# Substitutions in an antibody Fv against antibiotic biosynthesis monooxygenase

The target was a bacterial antibiotic biosynthesis monooxygenase.

Target sequence: MLAVIFEVTPSDAGKAAYLQLAAQLKAQLAEYQGCLSIERFQSLADERKLLSLSFWQDAGSVQAWRNDMAHRFAQSEGKNQLFESYRIRVAEVCRDYTHQQREQAPLDSRSMLD

Starting Fv, numbered sequentially along each chain: VH: QVQLQESGPGLVKPSETLSLTCTVSGFSSSQYLDHWVRQAPGKGLEWLGVIDDKEFRAYNTPFTSRLTISVDTSKNQFSLKLSSVTAADTAVYYCARFEANARDHWGQGTLVTVSS VL: EIVLTQSPDFQSVTPKEKVTITCRASQSVSNPLHWYQQKPDQSPKLLIKHATTLESGIPSRFSGSGSGTDFTLTINSLEAEDAATYYCQQRFNFPKTFGQGTKLEIK

In silico complex, binder last:
């Protein structure tokens, strides 16, 4: 399972266009095979800074999305200046557990709490 | 377990507004978009437009001036209004919910006839 | 707008034959390309999702292949119940679009 971490600060001039494109892209990303979830967050420290967090079944699913996203951003950036700044990280999820589902919790944590 | 049911008048006069409501029962466990699709007698499927539970809307190009899709989350309903109808708008109208990973839910369709 | 062109528009077929239906997109559509079956007076039924993935409950005689702009639905050893109209759909871009349909009838 892979996580795609997209941090973005829209430009003042491009904020409305970015938010519209982001809503459209979220709707289209849900159609991709292997997309497990997508959610957007706002930074508490900087209300202009947004985080898009998505989880993907495998690297092939992420690669198809990334190629498409690069094309869509290039097309939109040619019409609008959307971003002041952004950063993308792709990470492998090593553990996935909750307060209720503890199977992948670290062994020392399970030994203390179990 | 998600079920969709179209409702509205089956007969509409030319130049008037076609109005349909889709009632959704059951729960969607993933992200989804709600769609309207129509099919004229003996013809293919035609996508009309989409709405989510918030503010996103998109309409097929020929309908942008005549079509409004709206949602009422308190009633688990979404609606279609198509203004200035003609005989060419006679069709079976389907509502559909497309969930993540192409999990489809379709209503059974309702025939709307545009006639004097 | 992405136009989907199916071939053939109509085919009369004999049971147990292999049937191939094509869908050509006017632009690349990546993987959100789906195939539907529609029988008279019924809602469309999803057969193949994401070009190649068989939907749960669909017989294994149905398969999908292709990528980019050229896609194929294959029915290996046609059965009488497969007489229907078949549509491809892209969900890659708005507006979402369908192919014009392919009607299969039994000889």
């Amino acid at each position: 399972m892979l996580a795609v971490i997209f941090e973005v600060t829209p430009s003042d001039a491009g904020k409305a266009a970015y938010l519209q494109l982001a809503a459209q892209l979220k709707a289209q990303l849900a159609e991709y095979q292997g997309c497990l979830s997508i959610e957007r967050f706002q930074s508490l420290a900087d209300e202009r800074k947004l985080l898009s967090l998505s989880f993907w079944q495998d690297a092939g699913s992420v690669q198809a999305w990334r190629n498409d996203m690069a094309h869509r951003f290039a097309q939109s950036e040619g019409k609008n200046q959307l971003f002041e700044s952004y950063r993308i990280r792709v990470a492998e999820v090593c553990r996935d557990y909750t307060h209720q589902q503890r199977e992948q919790a670290p062994l020392d944590s399970r030994s203390m709490l179990d | 377990q998600v079920q969709l049911q179209e409702s509205g008048p089956g007969l509409v006069k030319p130049s008037e507004t076609l109005s349909l409501t889709c009632t959704v029962s059951g729960f969607s466990s993933s992200q989804y978009l709600d769609h309207w699709v129509r099919q004229a007698p003996g013809k293919g499927l035609e996508w009309l437009g989409v709405i989510d539970d918030k503010e996103f809307r998109a309409y097929n190009t020929p309908f942008t001036s005549r079509l409004t899709i709206s949602v009422d989350t308190s009633k688990n309903q979404f609606s279609l209004k198509l203004s200035s109808v003609t005989a060419a708008d006679t069709a079976v109208y389907y509502c559909a919910r497309f969930e993540a990973n192409a999990r489809d839910h379709w209503g059974q369709g309702t025939l709307v006839t545009v006639s004097s | 707008e992405i136009v989907l062109t199916q071939s053939p528009d109509f085919q009369s077929v004999t049971p147990k034959e292999k049937v191939t239906i094509t869908c050509r997109a006017s632009q690349s559509v990546s993987n959100p390309l789906h195939w539907y079956q529609q029988k008279p007076d019924q809602s469309p039924k999803l057969l193949i999702k994401h070009a190649t993935t068989l939907e749960s409950g669909i017989p294994s005689r149905f398969s999908g292949s292709g990528s980019g702009t050229d896609f194929t639905l294959t029915i290996n050893s046609l059965e009488a119940e497969d007489a229907a109209t078949y549509y491809c759909q892209q969900r890659f871009n708005f507006p979402k679009t369908f192919g014009q349909g392919t009607k299969l009838e039994i000889k």

All structures were modeled, and every binding effect is a prediction, not a measurement.

## Step 1

Light-chain N31D underperformed the starting design in silico. N31, in CDR-L1, had only grazed target E31, Y32 and Q33, and the variant could not be placed reliably. Repulsion between the new carboxylate and target E31 was one possible cause.

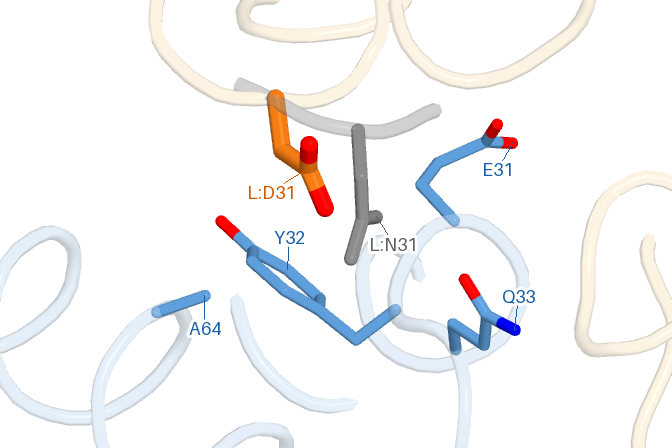
Light-chain N31D near target E31, Y32 and Q33, with the old side chain gray, the new one orange and target residues blue. In every panel, a dashed line is a polar contact in that particular model; the discussion ignores those that don't recur across predictions.

## Step 2

Heavy-chain F56V+F98W with light-chain P32Y was predicted to be deleterious. Heavy-chain F56 (CDR-H2) had covered target A23, Q24 and A27. Target E31 had rested against light-chain P32 (CDR-L1) and brushed heavy-chain F98 (CDR-H3). No dependable pose emerged, and the effect of shrinking one side chain could not be separated from that of enlarging two.

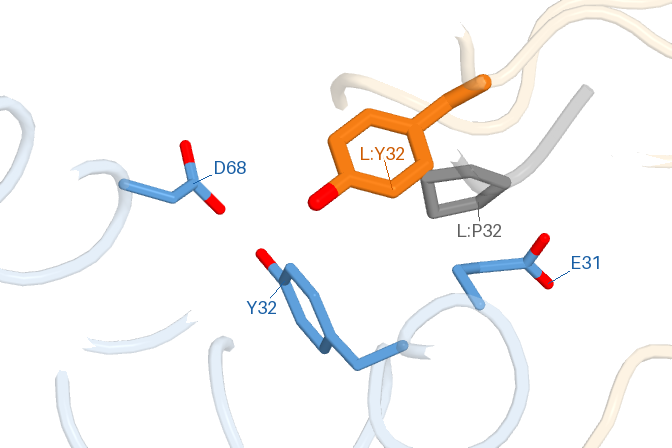
Light-chain P32Y beside target E31, Y32 and D68.

## Step 3

With light-chain R91H, predicted binding was weaker. R91, in CDR-L3, had lain against target E31 and formed a salt bridge with it. Histidine is shorter and mostly uncharged, so it probably could not sustain that pairing, although the variant's placement was uncertain.

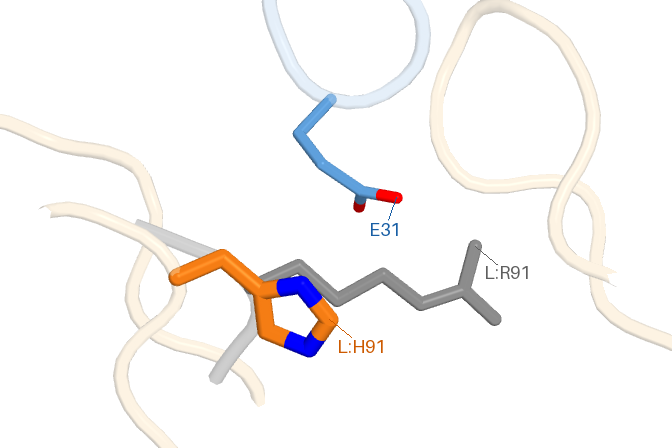
Light-chain R91H next to target E31.

## Step 4

Heavy-chain Q31D with light-chain F92V+F94L scored below the working design. Heavy-chain Q31 (CDR-H1) had hydrogen-bonded to the backbone of target I38. In CDR-L3, F92 had leaned on target D68 while its backbone bonded to Q28 and R72, and F94 had covered target Q24 and Q28. Losing aromatic surface may have mattered, but there was no trustworthy pose, and the three effects were confounded.

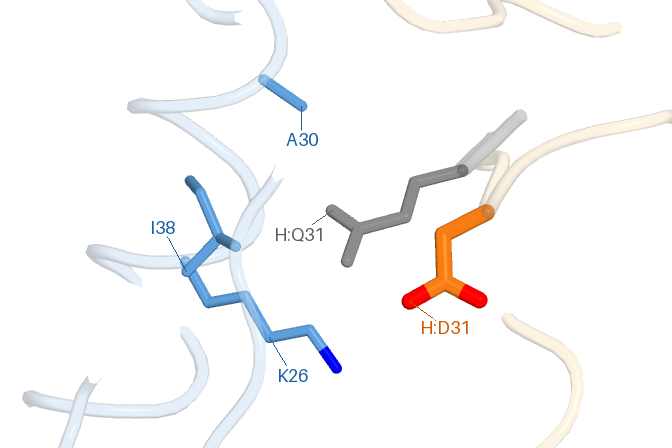
Heavy-chain Q31D, overlaid on the earlier pose, near target K26, A30 and I38.

## Step 5

Light-chain N93H was predicted to be neutral and was not kept. Histidine preserved this CDR-L3 position's hydrogen bond to target R72.

Elsewhere, heavy-chain L33 gained contact with target A30 and E31, heavy-chain H35 bonded to E31, and heavy-chain K54 no longer sat close to target K26. Light-chain H50 and T53 lost hydrogen bonds to the target's E31 backbone and Q33, respectively. These shifts may have canceled out.

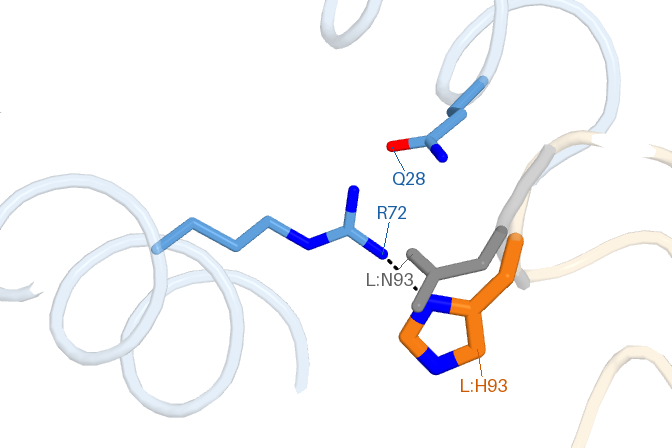
Light-chain N93H with target Q28 and R72.

## Step 6

Heavy-chain N101E was expected to hurt binding. N101, in CDR-H3, had skimmed target A30 and the loop from Y32 to C35. Glutamate settled against Q33 and hydrogen-bonded to the G34 backbone, while light-chain T53 lost its bond to Q33. That loss, or the cost of desolvating an unpaired charge, may have outweighed the gains.

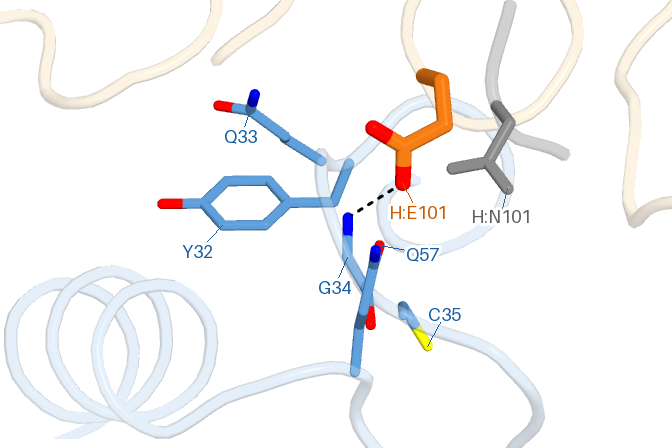
Heavy-chain N101E beside target Y32, Q33, G34 and C35.

## Step 7

Light-chain N31Y underperformed in silico. Where asparagine had made only glancing contact, tyrosine hydrogen-bonded to target Q33 and lay against Q33 and A64. Target K26 paired with heavy-chain D52 and was no longer close to heavy-chain K54. Light-chain H34 and the R91 backbone gained bonds to target E31 and Q28, respectively.

However, light-chain T53 lost target Q33, and light-chain F92 lost target D68. The contacts did not clearly explain the outcome.

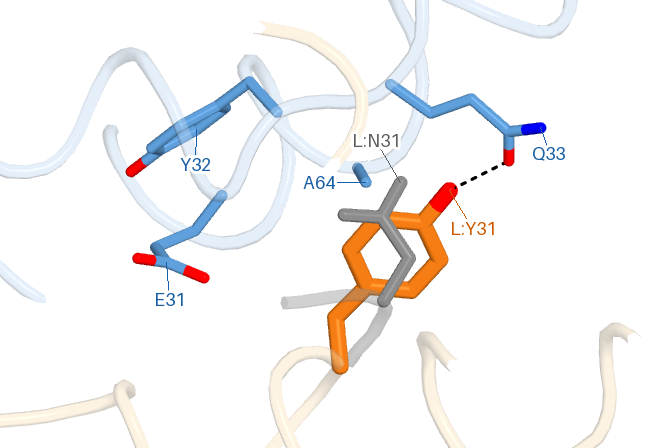
Light-chain N31Y among target E31, Y32, Q33 and A64.

## Step 8

Light-chain F92V alone gave weaker predicted binding. The phenyl ring had rested on target D68, and the valine variant had no reliable pose. A short, branched side chain may have failed to reach that surface or disturbed the loop's backbone bonds to target Q28 and R72.

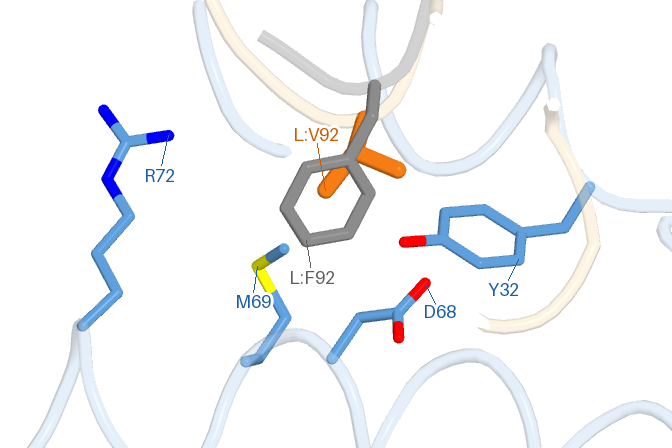
Light-chain F92V near target Y32, D68, M69 and R72.

## Step 9

Light-chain S30W scored below the working design, which was still the starting sequence. S30, in CDR-L1, had lightly touched target Y32, whereas tryptophan made no lasting target contact. The extra bulk added no steady packing, though the reason for the decline was unclear.

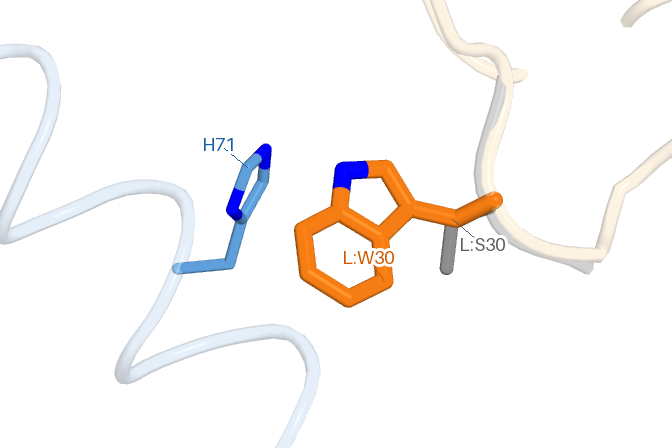
Light-chain S30W near target H71, with the old binder overlaid on the new pose.

## Step 10

Heavy-chain K54D outperformed the working design in silico and was carried forward. K54, in CDR-H2, had held a positive charge close to target K26. Aspartate instead formed salt bridges with target K26 and R40. Heavy-chain D52 and D53 also paired with K26, and heavy-chain L33 reached target E31. Turning repulsion into attraction at this basic patch was the likely explanation.

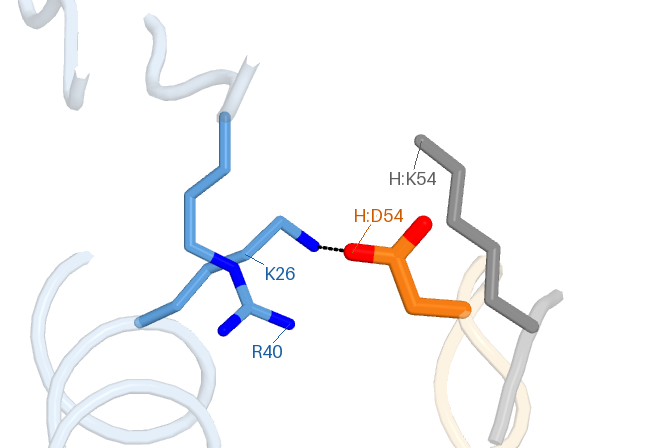
Heavy-chain K54D with target K26 and R40, the old binder overlaid on the new pose.

## Step 11

Light-chain P32L was predicted to be beneficial and joined the working design. In the previous model, proline had made only marginal contact with target E31, while leucine fitted against both E31 and Y32. Its longer nonpolar side chain plausibly filled a gap. Tyrosine here had been tried only alongside other substitutions, so step 2 set no size limit.

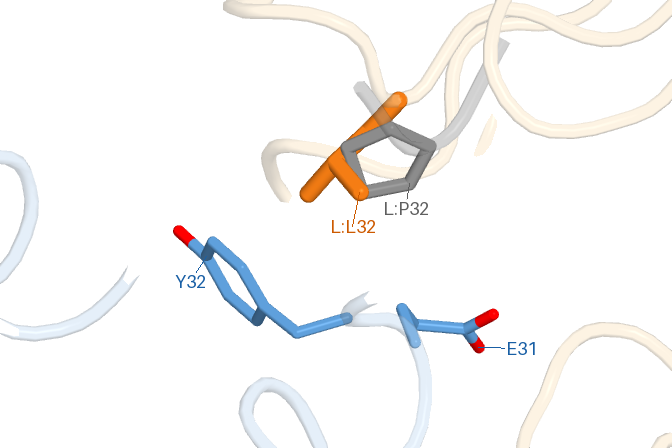
Light-chain P32L beside target E31 and Y32.

## Step 12

Predicted binding weakened with light-chain F92P. Phenylalanine had contacted target D68 and R72, with a backbone hydrogen bond to R72. Proline offered only a backbone bond to target Q28. Target E31 gained a salt bridge to light-chain K96 but lost contact with light-chain L32. Together with step 8, this suggested that the ring's packing was hard to replace with a small side chain.

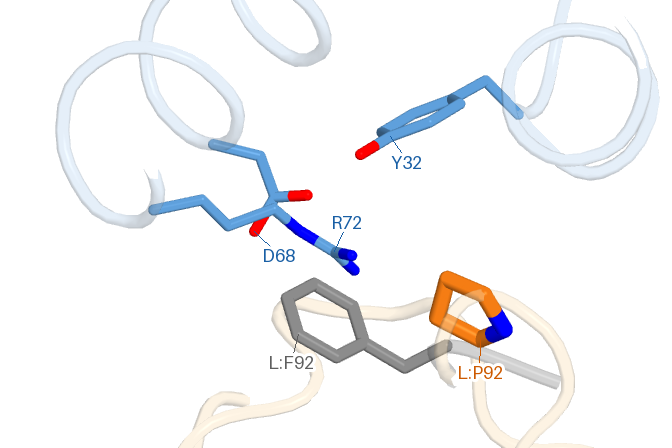
Light-chain F92P near target Y32, D68 and R72.

## Step 13

Light-chain N93R scored about level with the working design and was not adopted. Asparagine's hydrogen bond to target R72 gave way to a salt bridge with target D68 and contact with the similarly charged R72. The light-chain R91 backbone gained a bond to target Q28, while light-chain F92 and F94 lost packing against R72 and Q28, respectively. Repulsion and lost packing may have offset the new attraction.

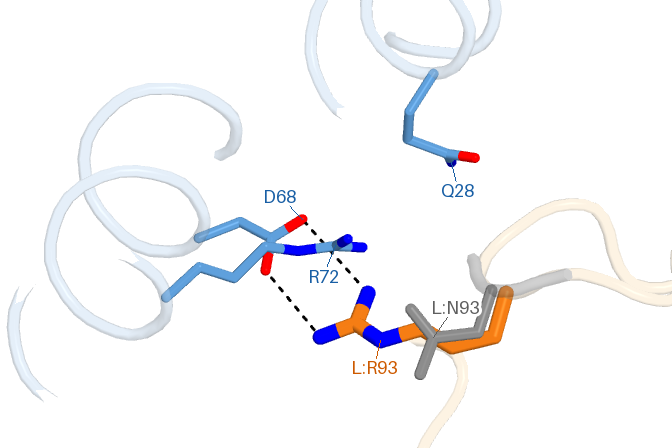
Light-chain N93R among target Q28, D68 and R72.

## Step 14

Heavy-chain S30L+D54Q with light-chain F94I was predicted to be deleterious. Heavy-chain position 30 (CDR-H1) had no stable target contact with either residue. Q54 gave up the salt bridges to target K26 and R40, merely brushing K26. Light-chain F94 had spanned target Q24, A27 and Q28, but isoleucine scarcely reached A27. Light-chain H50 and T53 also lost bonds to target Q33. Lost charge pairing and lost packing were both plausible causes.

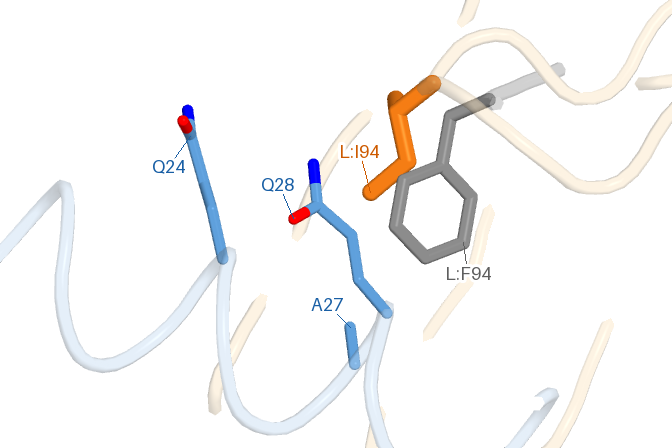
Light-chain F94I facing target Q24, A27 and Q28.

## Step 15

Heavy-chain F56L with light-chain R91F+F92L scored far below the working design. The substitutions removed the ring lying on target A23, Q24 and A27, the charge paired with target E31, and the ring against target D68 and R72. The variant's binding geometry was unresolved. Disturbing several anchors at once may have explained the size of the drop.

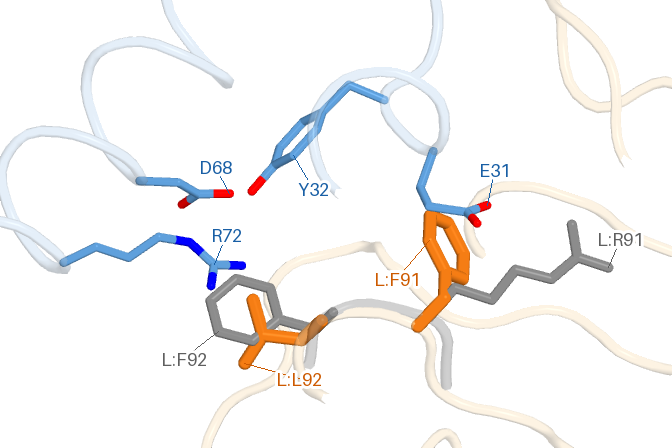
Light-chain R91F+F92L, overlaid on the earlier pose, with target E31, Y32, D68 and R72.

## Step 16

Heavy-chain Q31L+L33F with light-chain N31Q was expected to help binding, and all three were kept. In CDR-H1, Q31 had touched target I38 and bonded to its backbone, whereas leucine nestled against target K26, A30, S37 and I38. F33 extended L33's contact with target A27 to include K26 and A30.

Light-chain position 31 went from grazing target Q33 to no persistent contact. Heavy-chain D52 lost its salt bridge to target K26, and light-chain F94 lost target Q28. Broader nonpolar packing probably outweighed these losses, but no substitution was tested alone.

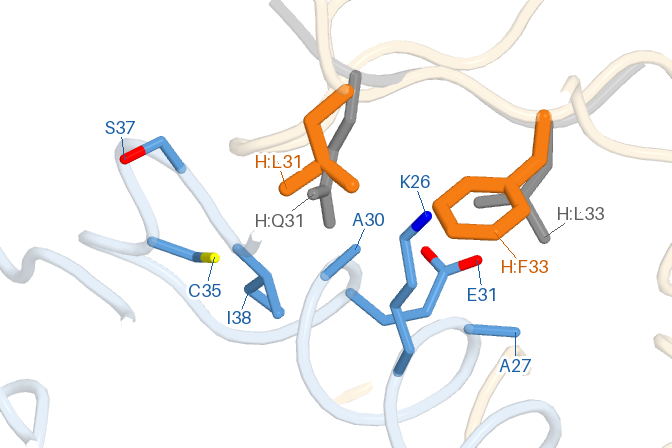
Heavy-chain Q31L+L33F with target K26, A27, A30, S37 and I38.

## The top-ranked design

The best variant combined heavy-chain Q31L+L33F+K54D with light-chain N31Q+P32L. It scored far above the starting design, and its interface was predicted with moderate confidence.

Final sequence: VH: QVQLQESGPGLVKPSETLSLTCTVSGFSSSLYFDHWVRQAPGKGLEWLGVIDDDEFRAYNTPFTSRLTISVDTSKNQFSLKLSSVTAADTAVYYCARFEANARDHWGQGTLVTVSS VL: EIVLTQSPDFQSVTPKEKVTITCRASQSVSQLLHWYQQKPDQSPKLLIKHATTLESGIPSRFSGSGSGTDFTLTINSLEAEDAATYYCQQRFNFPKTFGQGTKLEIK

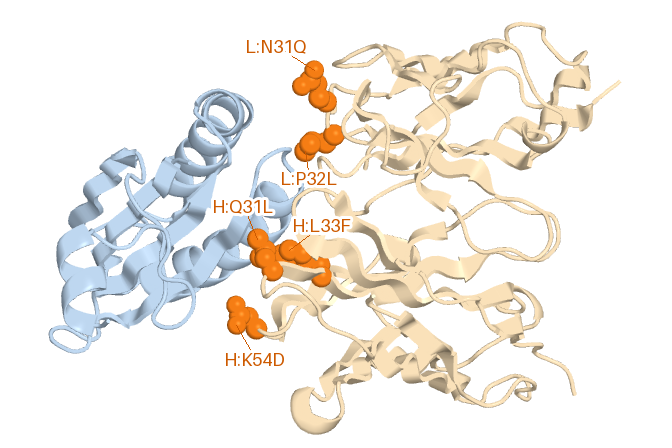
The final complex, with the target pale blue, the binder pale orange and side chains that differ from the start as orange spheres.

## What the predictions favored

The predictions favored complementary charges at two sites: an acid at heavy-chain 54 facing target K26 and R40, and arginine at light-chain 91 facing target E31.

They also favored broad nonpolar coverage of the target helix around A23 to E31. Heavy-chain L31, F33 and F56 and light-chain F94 supplied it, although these positions were only varied in combinations. Single substitutions supported leucine at light-chain 32, against target E31 and Y32, and phenylalanine at light-chain 92, against target D68.

Polar side chains completed the modeled interface, with light-chain H50 and T53 and heavy-chain N101 hydrogen-bonding along target E31 to G34. Light-chain 93, beside target R72, accepted asparagine, histidine or arginine about equally.

The predictions disfavored lysine at heavy-chain 54, histidine at light-chain 91, small residues at light-chain 92, acids at light-chain 31 or heavy-chain 101, and large aromatics at light-chain 30 or 31, even where such a substitution added contacts.